# Antibody Fv mutants against an HTH LytTR-type domain-containing protein

The target, an HTH LytTR-type domain-containing protein from Bacillaceae: MKINFTWDIARDTNEIEIIANPVNKEKLWTLKEGLSSNSTINVQNPKNNRKLSIRIQQIEVITSLGHLSKVILSNQEEYLLDMRLKELKQFEANGLFRINNSTILNLSQISSFRSGDYARLEVYTKNDKKYLVSRHYAKLIKERLS

The starting Fv, with its heavy chain (HC) and light chain (LC) each numbered sequentially: VH: QVQLQESGPGLVKPSETLSLTCTVSGFSINTSFLHWVRQAPGKGLEWLGVIIDSKYNLYNTPFTSRLTISVDTSKNQFSLKLSSVTAADTAVYYCAREDSRYFGHWGQGTLVTVSS VL: EIVLTQSPDFQSVTPKEKVTITCRASQSVSTNLHWYQQKPDQSPKLLIKHASTLHSGIPSRFSGSGSGTDFTLTINSLEAEDAATYYCQQDTVFILTFGQGTKLEIK

All structures and binding outcomes here are computed predictions, not measurements.

## HC Tyr56 to Arg

With the starting Fv as the reference, is binding enhanced by HC Tyr56 to Arg?

No, predicted binding is greatly diminished. The tyrosine rests against target Pro46, Leu65, Lys70 and Leu80 and hydrogen-bonds to Glu78. The mutant cannot be placed reliably, perhaps because arginine removes the ring and brings positive charge near target Lys70.

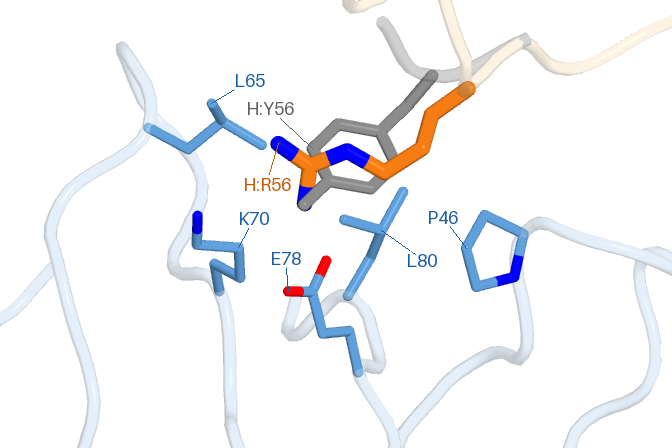
HC Tyr56 (gray) to Arg (orange), overlaid on the reference pose, with target Pro46, Leu65, Lys70, Glu78 and Leu80 (blue). Throughout, dashed lines are the polar contacts of just the one model drawn; a bond that most other predictions lack is treated as absent in the text.

## HC Glu98 to Ser

What consequence would you predict for target engagement from HC Glu98 to Ser?

Probably much weaker engagement. Glutamate hydrogen-bonds to target His67, which serine may be too short to reach, and no dependable bound arrangement emerges.

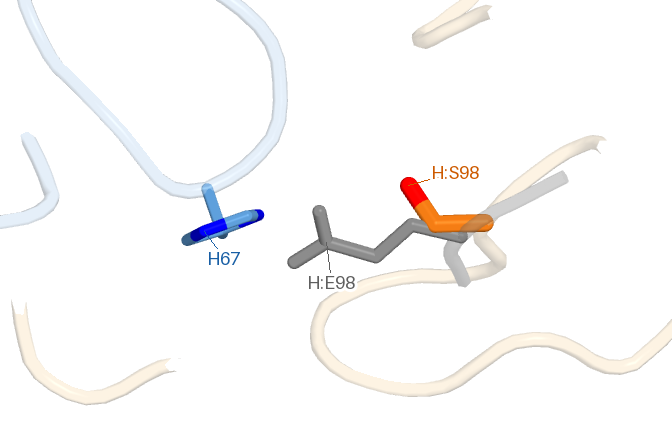
HC Glu98 to Ser, with target His67.

## HC Ser100 to Asp

Is binding impaired by HC Ser100 to Asp?

Not at all; predicted binding is enhanced, and this mutant becomes the reference. A hydrogen bond to target Arg84 becomes a salt bridge. That charge pairing apparently outweighs the loss of the bridge between HC Lys55 and target Glu78.

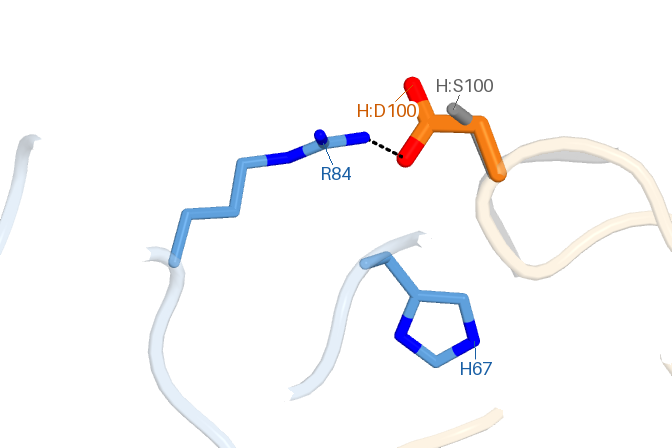
HC Ser100 to Asp, with target His67 and Arg84.

## HC Arg101 to Asp

Does the HC Arg101 to Asp mutant bind less or more avidly than the reference?

Far less avidly, by prediction. Arginine lies against target His67 and forms a salt bridge with Asp82. An aspartate would probably repel that acid, and the mutant finds no convincing placement.

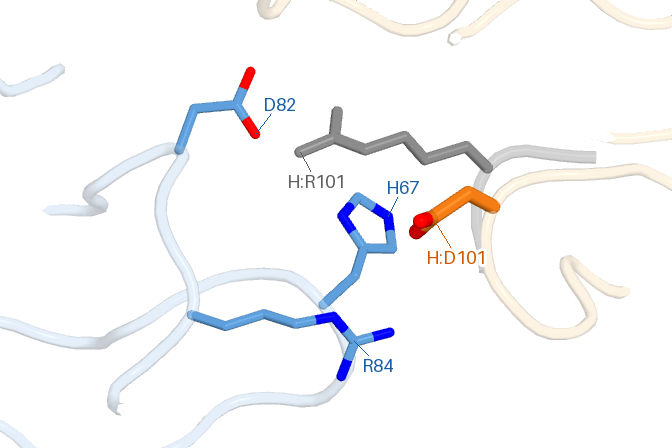
HC Arg101 to Asp, overlaid on the reference pose, with target His67, Asp82 and Arg84.

## HC Leu58 to Glu, HC Glu98 to Gln, LC Phe94 to Asn

What do these edits together do to affinity?

They sharply lower predicted affinity. In the reference, HC Leu58 and LC Phe94 both touch target Leu80, and HC Glu98 bonds to target His67. The mutant has no reliable pose. Polar side chains may suit the leucine surface poorly, but no single edit can be blamed.

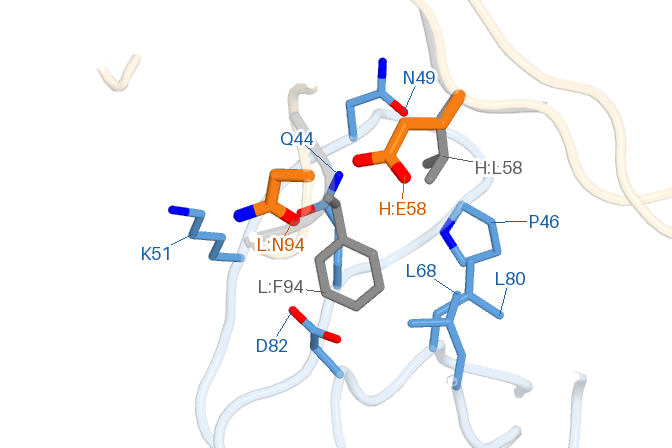
LC Phe94 to Asn and HC Leu58 to Glu, overlaid on the reference pose, with target Gln44, Leu68, Leu80 and Asp82.

## HC Asp100 to Pro

If HC Asp100 were changed to Pro, would binding suffer?

Yes, binding is expected to suffer badly. Proline leans on target His67 but gives up the salt bridge to Arg84, and it may also constrain the CDR-H3 backbone.

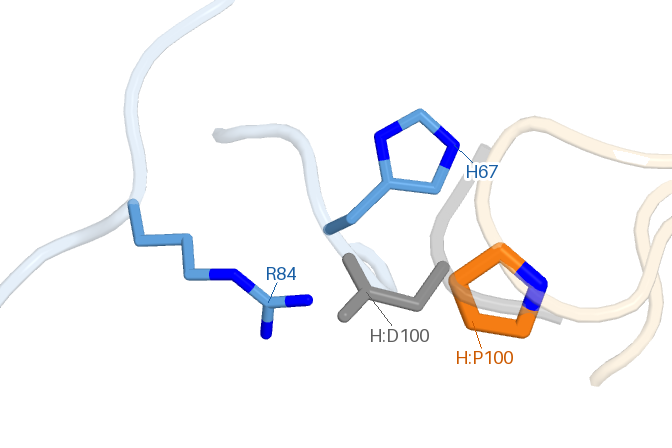
HC Asp100 to Pro, with target His67 and Arg84.

## LC Val93 to Asn

Is binding enhanced by LC Val93 to Asn?

Yes, modelled binding is enhanced, and the edit joins the reference. Both residues make a backbone hydrogen bond to target Asp82, so local contacts do not explain the gain. The salt bridge from HC Lys55 to target Glu78 returns and may contribute.

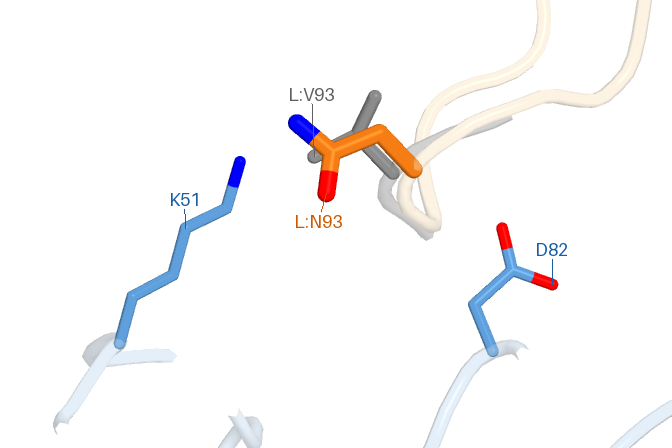
LC Val93 to Asn, with target Lys51 and Asp82.

## HC Ile29 to Leu, HC Asp53 to Asn, LC Ser30 to Gly

How would you expect these edits to affect engagement?

Probably no real change, so the reference stays. HC 29 and LC 30 lack lasting target contact before and after. HC 53 loosens its contact with target Leu65, seemingly at little cost.

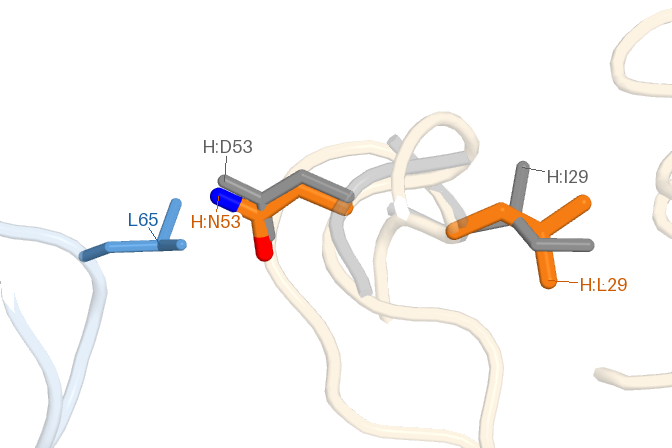
HC Asp53 to Asn and HC Ile29 to Leu, with target Leu65.

## HC Tyr56 to Phe

Is binding impaired by HC Tyr56 to Phe?

Yes, predicted binding is impaired. The ring keeps its packing, but without the hydroxyl it cannot hydrogen-bond to target Glu78, which also loses its bridge to HC Lys55. New contacts elsewhere with target Pro46 and Asn49 apparently do not compensate.

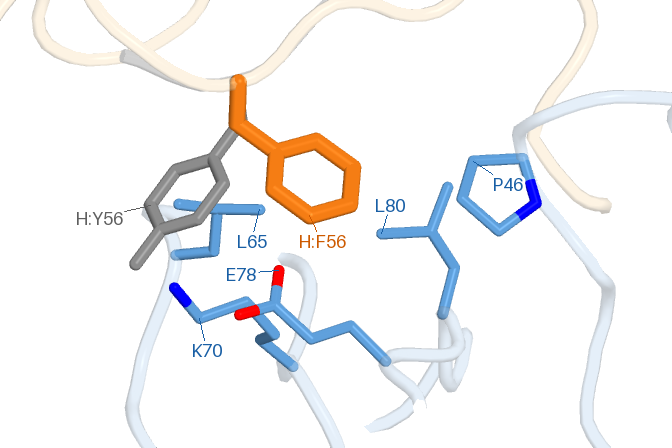
HC Tyr56 to Phe, the reference overlaid on the mutant's pose, with target Pro46, Leu65, Lys70, Glu78 and Leu80.

## HC Asp53 to Asn, HC Tyr56 to Leu, HC Tyr59 to Ala

Does this mutant bind less or more avidly than the reference?

It is computed to bind much less avidly. Of the partners of HC Tyr56, leucine keeps only target Leu80. HC Asn53 just grazes target Leu65, while HC Ala59 makes a backbone hydrogen bond to target Asn49. Losing HC Tyr56 is a plausible cause, though not isolated here.

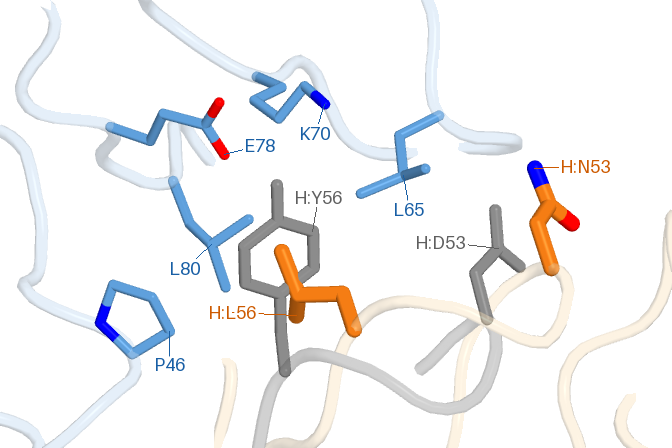
HC Tyr56 to Leu and HC Asp53 to Asn, with target Leu65, Lys70, Glu78 and Leu80.

## HC Tyr102 to Asp, LC Thr31 to Lys, LC Phe94 to Met

What does this combination do to affinity?

It lowers predicted affinity. Methionine touches the same target residues as phenylalanine, and the other edited positions make no consistent contact in either form. The contacts leave this loss unexplained.

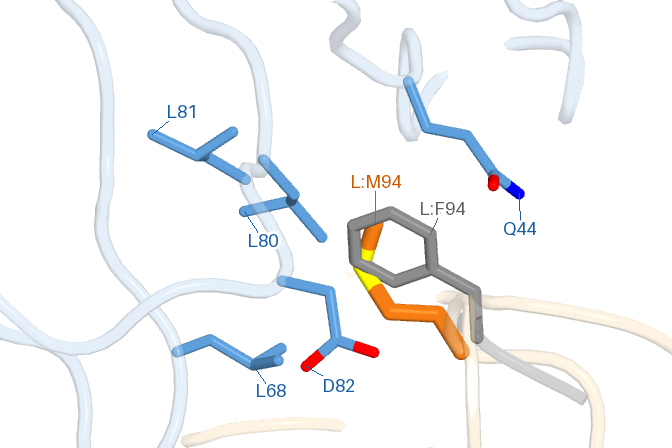
LC Phe94 to Met, with target Gln44, Leu68, Leu80, Leu81 and Asp82.

## HC Leu58 to Thr, HC Asp100 to Gly, LC Asn93 to Ser

If these edits were made, would binding suffer?

Yes, modelled binding would suffer severely. HC Thr58 trades packing against target Gln44 and Leu80 for a hydrogen bond to Gln44. HC Gly100 loses the bridge to target Arg84, while LC Ser93 keeps the backbone bond to target Asp82. The lost charge and packing could both matter.

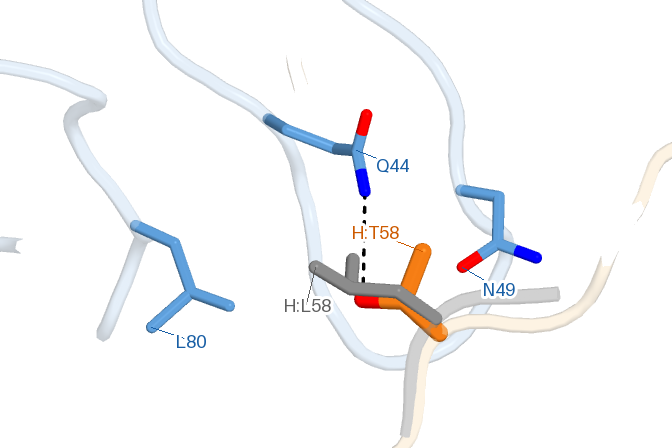
HC Leu58 to Thr, with target Gln44, Asn49 and Leu80.

## HC Phe33 to Trp

Is binding enhanced by HC Phe33 to Trp?

No, predicted binding is diminished. Either ring covers target Leu65 through Leu68, but the bulkier tryptophan may disturb CDR-H2: HC Asp53 leaves target Leu65, and HC Lys55 loses its bridge to target Glu78.

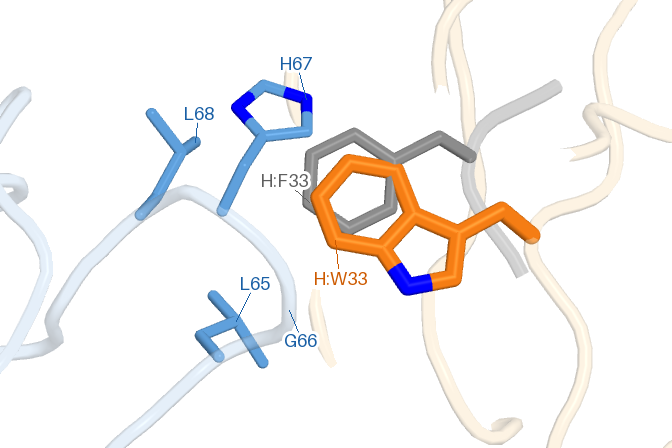
HC Phe33 to Trp, with target Leu65, Gly66, His67 and Leu68.

## HC Asn57 to Thr

What do you predict HC Asn57 to Thr does to engagement?

Probably no change, and the reference stands. Both residues merely brush target Pro46 and Asn49, so little seems to be at stake.

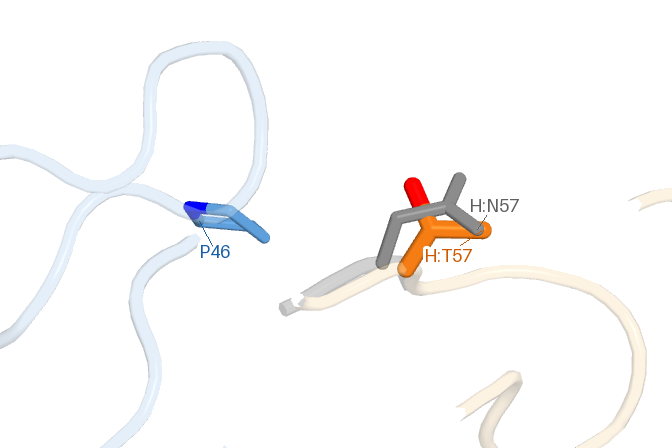
HC Asn57 to Thr, with target Pro46.

## HC Asn57 to Thr, HC Leu58 to Ile, LC Ile95 to Gln

Is binding impaired by these edits together?

Not at all; it is predicted to be enhanced, and all three enter the reference. HC Thr57 now hydrogen-bonds to the backbone of target Pro46, HC Ile58 keeps target Leu80 but leaves Gln44, and LC Gln95 gains a faint contact with target Asn49. LC Asn93 also adds a backbone bond to target Lys51. Threonine alone is neutral, so the gain seems to need one or both of the other edits.

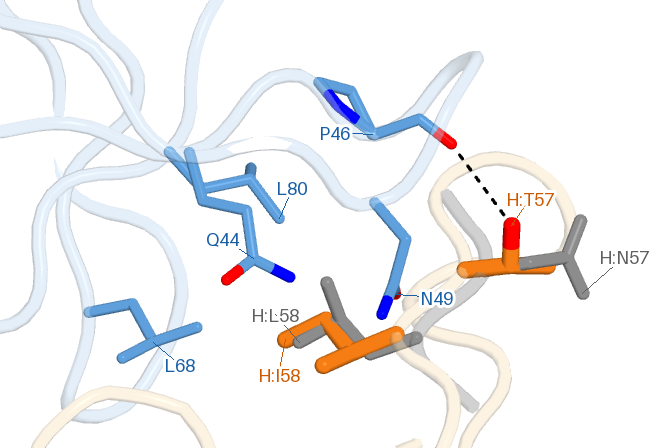
HC Leu58 to Ile and HC Asn57 to Thr, with target Gln44, Pro46, Asn49 and Leu80.

## HC Phe33 to Met, HC Arg101 to Thr, LC Phe94 to Leu

Would this mutant bind less or more avidly than the reference?

Far less avidly, in the prediction. HC Met33 retains only target Leu65, HC Thr101 loses the bridge to target Asp82, and LC Leu94 no longer reaches target Leu80 or Leu81. The Fv also shifts on the target, and each edit's share is unclear.

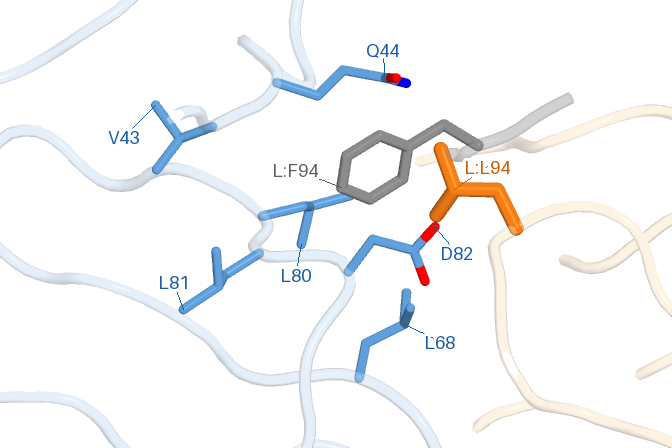
LC Phe94 to Leu, with target Gln44, Leu68, Leu80, Leu81 and Asp82.

## The resulting design and what the target favors

The best design overall carries HC Asn57 to Thr, HC Leu58 to Ile, HC Ser100 to Asp, LC Val93 to Asn and LC Ile95 to Gln. It is predicted to bind far better than the start, with a confidently modelled interface.

Its sequence: VH: QVQLQESGPGLVKPSETLSLTCTVSGFSINTSFLHWVRQAPGKGLEWLGVIIDSKYTIYNTPFTSRLTISVDTSKNQFSLKLSSVTAADTAVYYCAREDDRYFGHWGQGTLVTVSS VL: EIVLTQSPDFQSVTPKEKVTITCRASQSVSTNLHWYQQKPDQSPKLLIKHASTLHSGIPSRFSGSGSGTDFTLTINSLEAEDAATYYCQQDTNFQLTFGQGTKLEIK

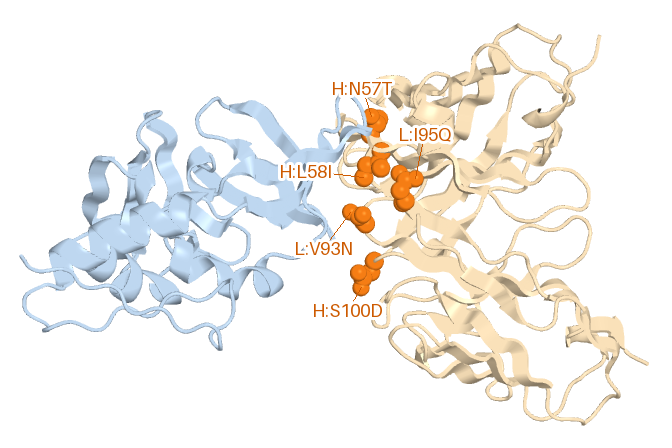
The final complex, with the target pale blue, the Fv pale orange and side chains that differ from the start as orange spheres.

The predictions favor aromatic rings over the target's Leu65, Leu68 and Leu80 surface: phenylalanine at HC 33, tyrosine at HC 56 with its hydroxyl reaching target Lys70 and Glu78, and probably phenylalanine at LC 94, which is varied only in combinations. In CDR-H3 they favor matched polar partners: HC Glu98 for target His67, HC Asp100 for target Arg84 and HC Arg101 for target Asp82. LC Asn93 is preferred to valine, and HC Thr57, HC Ile58 and LC Gln95 are favored as a set.

They disfavor removing or reversing those CDR-H3 charges, taking the ring or hydroxyl from HC Tyr56, enlarging HC Phe33 and, less certainly, putting polar side chains at HC 58 or LC 94.